# Mutating a minibinder against a PKD domain-containing protein

Our target is a PKD domain-containing protein from Acidobacteriota.

Target sequence: MSTFLRRSASTSLACLAVGTMLAAAGGQRDTRNSQDAKEDKDEEARRPKLTLKAQPPVSVSPARVVLTAELVGGANDYEEFYCPTIEWDWGDETTSESTFDCRPYEAGKSEIRRRFTVDHRFRRPGSIKVSFRLKRNDKALATASVTIQVQPGVGGND

Starting binder: QRRLRQRLRRRIRRHRRRLRRRGYIDIEARIYLDPEDGEYVLHFVYFDPDGGKERESDVIYDLDEDAQ

Here is the predicted structure of the unmutated complex.
């Protein structure tokens, strides 16, 4: 972000151009809107995207399904996703929660975990929405969901 | 259920400290409900730097004892 250095290193005259901007209340708006849009786009590019896959997506009860959540792209040191609580929502009013033991975050050195895998046995037939959440302080930071199909078993559901 | 989740999280923190004192690192802790027994399982995955390998262990949370 060389723009930040230019903003700080911009001469006292750039600050005096602020005087012109102050005389036009909307003048800083134009510059601010361009910087805000650029900063928003840069932040969006840094944010990893969460995906969730189920294997197999269709099975017969009781079904063992492997769920893989993955953070794709973005920055390896994305602080918001460093050392999160994760939650698997199994779609049957039960959940599973995991926490991790991590060193304090250091920008440029810390790395986020990108892959979370679990298997789960689904005992009830139906169309089941499974969700994976990255959480901090009991708030969801990112959520991904997948729907699986579990068919009834022949000769019994046990 | 908020009180139960808080108690489960406290038990997790206690066991994590115990694992750390033994020298284990990279400790992951998972809480889940065992559908067969209706009991909560505290599942731990951690790294043993002396043995150079990953280890796993479970702690079963007994709801009946805590209800007393």

Every structure and every effect on binding here is computed by prediction, not measured.

## R20->N

We begin in the binder's helix, where R20 forms a salt bridge with the target's D101. Honestly, the R20->N mutant looks like a big step backward in predicted binding. It has no reliable bound pose, probably because short, neutral asparagine cannot replace that charge pairing. The starting design remains our running best.

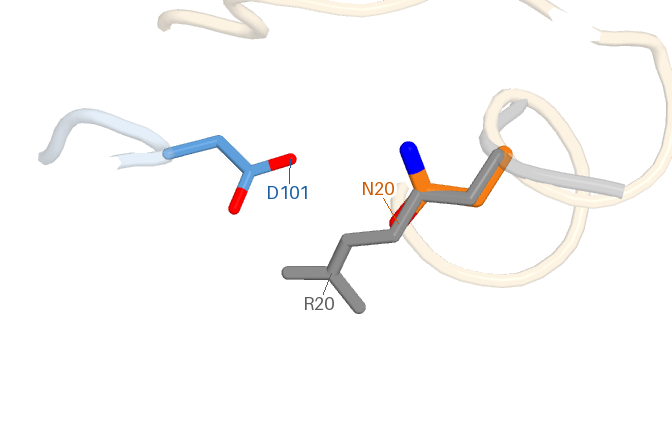
R20->N near target D101, overlaid on the earlier pose, with the old side chain gray, the new one orange and the target's residues blue. These views use one predicted model apiece and draw its polar contacts as dashes; the text goes by what most predictions agree on, which may be fewer bonds.

## A67->L

A67 sits in the binder's tail and has no lasting contact with the target. What A67->L does, basically, is leave predicted binding about as it was. Leucine finds no partner either. The pose shifts, giving binder R16 a salt bridge to target D101 and binder R30 a hydrogen bond to target S96, but to no net benefit, so we keep alanine.

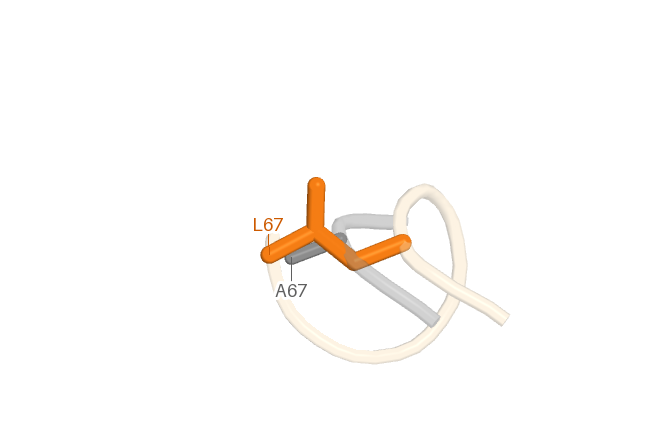
A67->L, with the old binder overlaid on the new pose and no target residue close enough to draw.

## R16->T and E28->K

The binder's helical R16 hydrogen-bonds to target T99 and rests against D101. E28, in its first strand, lies against target F100 and pairs with R113. Carrying R16->T and E28->K, the binder is predicted to be severely impaired relative to the running best. No convincing pose emerges. Threonine may be too short, or lysine may repel R113; we can't separate the two.

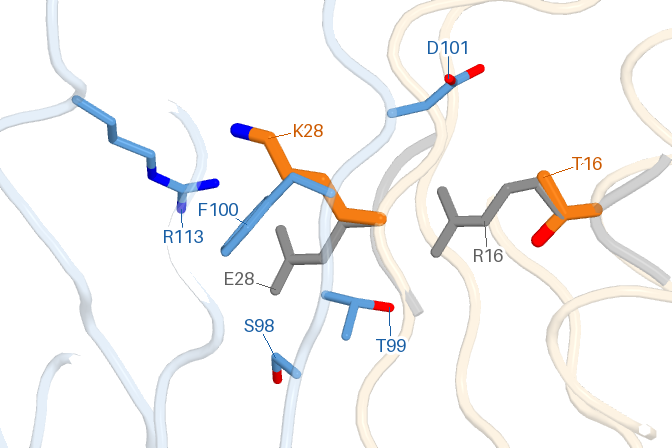
E28->K and R16->T on the earlier pose, with target S98, T99, F100, D101 and R113.

## R5->L and R9->Y

Earlier in the binder's helix, R5 grazes target T95 and E97, while R9 makes salt bridges with E97 and D138. Judged against the running best, this variant's predicted hold is far looser. Its placement is uncertain. Removing both positive charges beside an acidic patch may be the trouble, though that doesn't show that either arginine is essential.

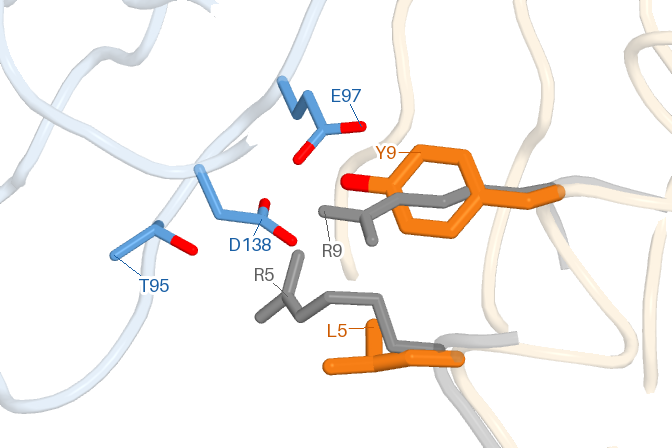
R9->Y and R5->L on the earlier pose, with target T95, E97 and D138.

## I27->L and R30->W

Binder I27, just before the first strand, touches target D101 and shares a backbone hydrogen bond with it. Binder R30, within that strand, leans on target S98. Put simply, I27->L with R30->W is expected to make this binder stick much less tightly. The prediction finds no dependable pose. Tryptophan might be too bulky, or leucine might disturb the backbone pairing.

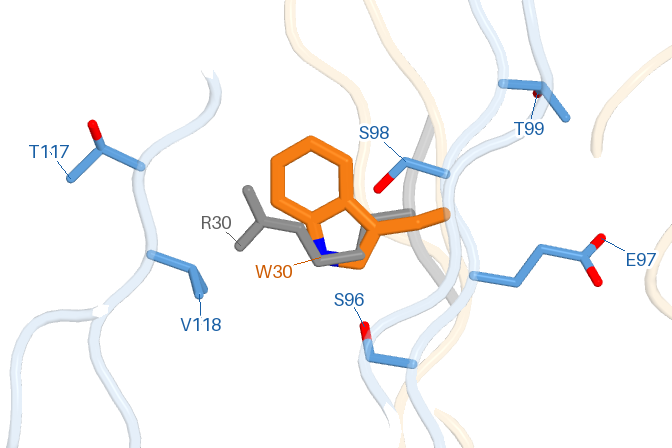
R30->W on the earlier pose, with target residues including S96, E97, S98 and T99.

## A29->V and E36->R

A29, in the binder's first strand, pairs backbone to backbone with target T99. Its loop residue E36 just brushes target R121 and R123. Honestly, this mutant looks like a major setback in the prediction. It lacks a trustworthy pose. Branched valine could fit poorly beside T99, or the charge reversal could be unwelcome here, but neither is tested alone.

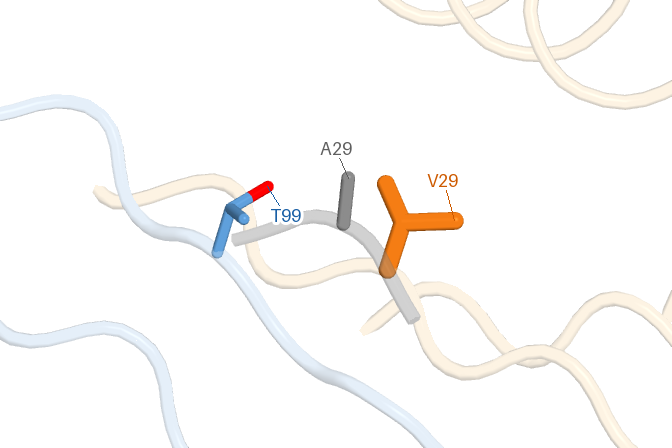
A29->V beside target T99.

## R20->E

Back to binder R20 and its salt bridge with target D101. What R20->E does, basically, is sharply reduce predicted binding. The binder has no clear placement, and glutamate would put acid beside acid. Since neutral asparagine also fares badly, the likely common cause is losing arginine's long, positive side chain.

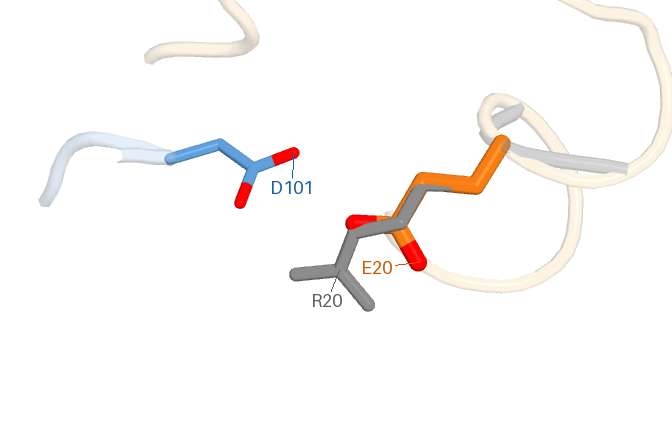
R20->E on the earlier pose, near target D101.

## R5->Q, R9->V, I27->R and E28->Y

In the binder's helix, R5 skims target T95 and E97, and R9 pairs with E97 and D138. Further along, binder I27 holds target D101 through its backbone, and E28 meets F100 and R113. Carrying these mutations, the binder is predicted to bind far more weakly than the running best. No credible pose remains, and with helix and strand contacts altered together, we can't assign blame.

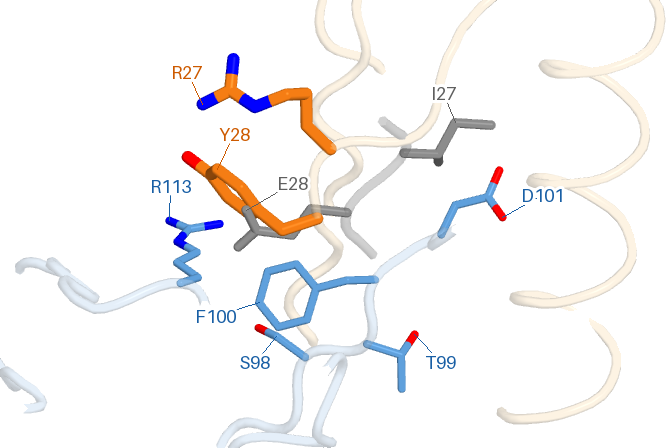
E28->Y and I27->R on the earlier pose, with target S98, T99, F100, D101 and R113.

## R5->Y, I12->K, I31->M and E36->P

Three of these binder residues make only glancing contact: R5 with target T95 and E97, I12 with T99, and E36 with R121 and R123. The fourth, strand residue I31, hydrogen-bonds through its backbone to target S96 and E97. Judged against the running best, this variant's computed hold is looser. Its pose is unreliable. Isoleucine favors strands, so losing I31 may matter, though the other mutations could too.

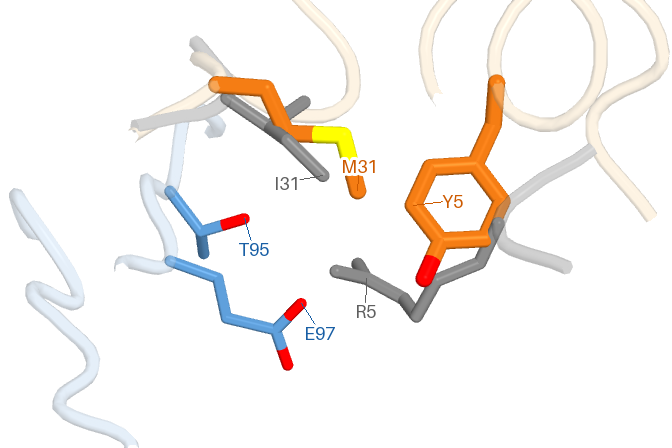
I31->M and R5->Y, with target T95 and E97.

## E28->Q and R30->V

Both mutations fall in the binder's first strand, where E28 contacts target F100 and R113, and R30 rests on S98. Put simply, this pair is predicted to make the binder stick less tightly. Again we have no firm pose. Glutamine gives up the charge that pairs with R113, and valine offers no polar group to S98; either could contribute.

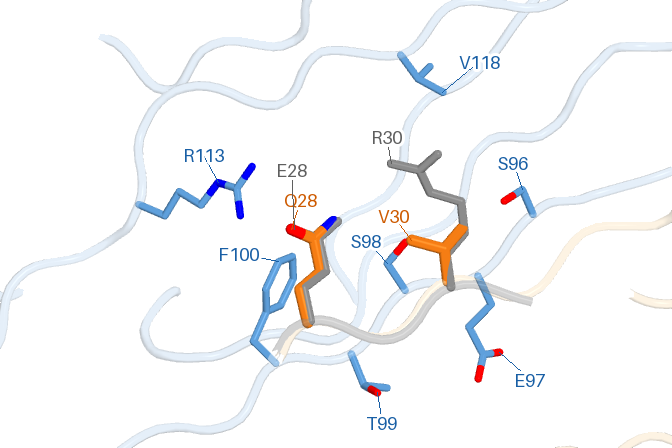
E28->Q and R30->V on the earlier pose, with target residues including S98, F100 and R113.

## R30->H

Now we change only binder R30, the strand residue lying against target S98. Honestly, the R30->H mutant looks like a big improvement in predicted binding. Histidine keeps that contact, adds a hydrogen bond to S98 and reaches target F4. As the pose shifts, binder R16 gains a salt bridge with target D101, and binder I31 loses its bond to S96.

A compact polar ring seems to suit this spot, offering both a flat packing surface and a partner for serine's hydroxyl. This becomes the running best.

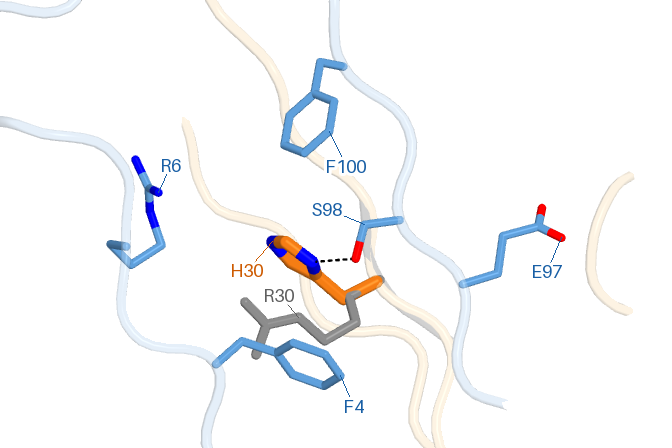
R30->H, with the old binder on the new pose and target F4, R6, E97, S98 and F100.

## R16->E and E54->Y

Binder R16 now bonds to target T99 and D101, while E54, in the binder's third strand, forms salt bridges with target R6 and R7. What this pair of mutations does, basically, is cut predicted binding drastically. There is no pose we can trust. Both remove complementary charges, and glutamate may also repel D101, so either could be responsible.

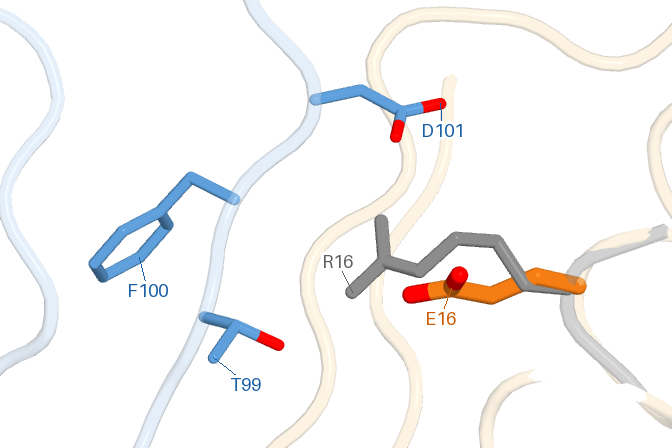
R16->E on the earlier pose, with target T99, F100 and D101.

## R9->Q and A29->M

The binder's helical R9 pairs with target E97 and D138, and its strand residue A29 makes a backbone bond to T99. Carrying R9->Q and A29->M, the binder is improved in predicted binding over the running best. Q9 only grazes E97, so the old salt bridges are dispensable here, and M29 keeps the backbone bond.

The pose shifts: binder Y32 now nestles against target T94 and hydrogen-bonds to it, and binder L33 pairs backbones with target T95, although R16 loses its salt bridge to D101. The longer strand pairing may explain the gain, but neither mutation can take sole credit. Both carry forward.

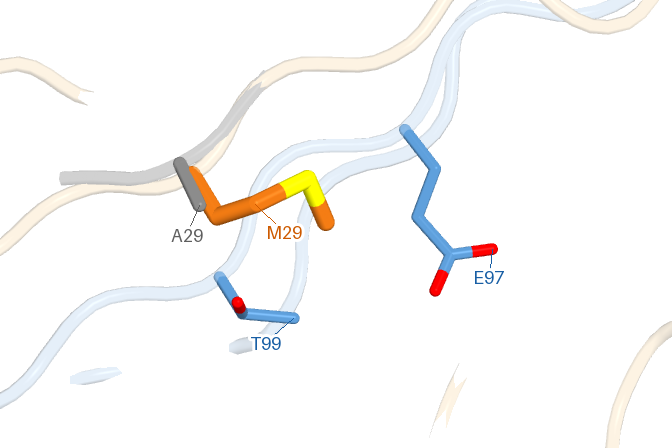
A29->M, with target E97 and T99.

## R5->K, R10->A, L33->I and E36->R

By now binder R5 has a salt bridge with target E97, and binder L33 has its backbone bond to T95. R10 in the helix and E36 in the loop have no regular partners. Judged against the running best, this variant's predicted hold is firmer.

K5 reaches both E87 and E97 on the target, despite the positive K135 nearby. I33 keeps the backbone bond, A10 stays out of contact, and R36 sits near the like-charged target R124. Binder R16 regains D101 but lets go of T99; I27 and M29 settle against D101 and T99, while I31 stops packing against E97. Lysine's extra pairing and isoleucine's strand preference are plausible contributors, though neither is isolated. We keep all four mutations.

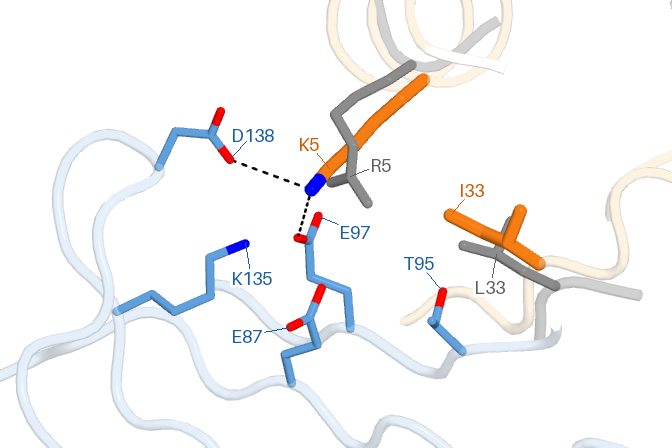
R5->K and L33->I, with the old binder on the new pose and target E87, T95, E97, K135 and D138.

## R55->L

R55, in the binder's third strand, makes no persistent contact with the target. Put simply, R55->L is predicted to make this binder stick far less tightly. Leucine makes none either, yet binder Y32 loses its hydrogen bond to target T94. The local contacts don't explain so large a drop. R55 stays.

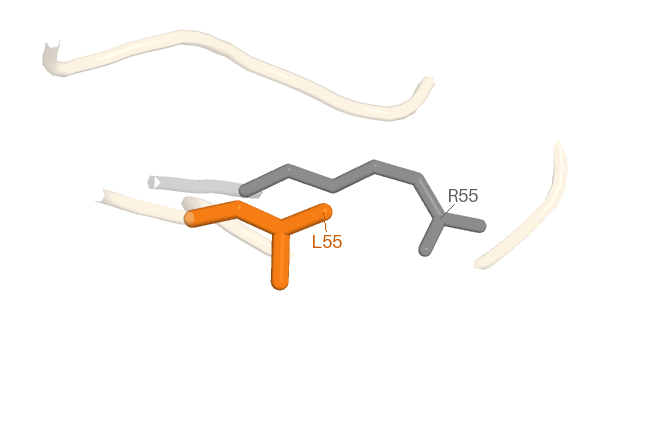
R55->L, with no target residue close enough to draw.

## K5->E and D37->N

Binder K5 bridges target E87 and E97, while the binder's loop residue D37 has no stable partner. Honestly, this mutant looks like a long step backward in computed binding. Neither new residue engages the target, and the pose moves, costing binder I27 its packing against target D101, and M29 its packing against T99 and F100. Repulsion between E5 and the acidic patch seems likely, though D37->N may contribute. We keep neither.

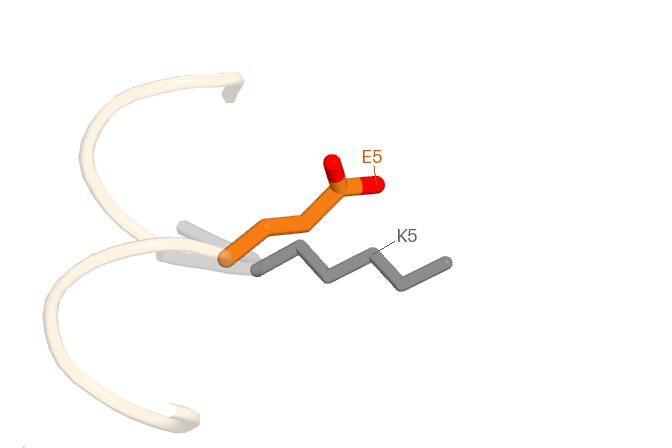
K5->E, with the old binder on the new pose and no target residue close enough to draw.

## P35->L

P35, in the loop after the binder's first strand, lightly touches target E93. What P35->L does, basically, is greatly reduce predicted binding. Leucine's contact is just as slight. Binder R36 gains a salt bridge with target D92 and leans on E93, but also nears the positive R123, and binder Y32 loses its bond to T94. Proline's rigidity may help position the end of the strand, and we retain it.

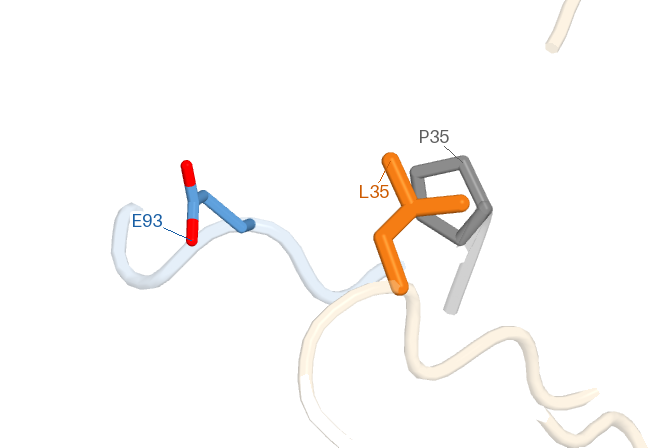
P35->L beside target E93.

## The resulting design and what the target wants

The best design overall combines R30->H, R9->Q, A29->M, R5->K, R10->A, L33->I and E36->R. Its predicted binding is far better than the start's, and its modelled interface is confident.

Final binder: QRRLKQRLQARIRRHRRRLRRRGYIDIEMHIYIDPRDGEYVLHFVYFDPDGGKERESDVIYDLDEDAQ

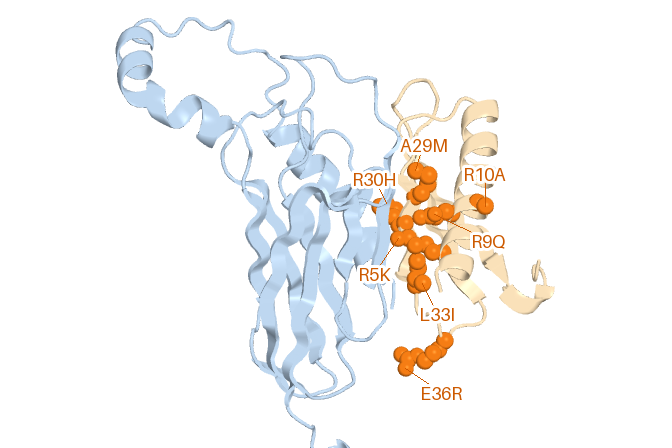
The whole final complex, with the target pale blue, the binder pale orange and side chains that differ from the start as orange spheres.

The predictions favor a binder that pairs along the target's strand, with the backbones of binder I27, M29, I31 and I33 meeting target D101, T99, E97 and T95. Along that stretch they favor a small polar ring, H30, at target S98; a flexible hydrophobic chain, M29, against T99 and F100; and an aromatic hydroxyl-bearing residue, Y32, against W90, T94 and H120. Binder E28 also rests on F100, and every combination replacing it fares worse.

Around the strand, they favor long, positive binder side chains facing the target's acids: K5 at E87 and E97, and R16 and R20 at D101. Binder E56 supplies a negative partner for target R6, while position 9 can do without its charge.

The predictions argue against acids at binder positions 5, 16 and 20, most clearly at 20, where the mutation stands alone. They also argue against leucine in place of P35 or R55, so a residue with little or no target contact is not necessarily free to change.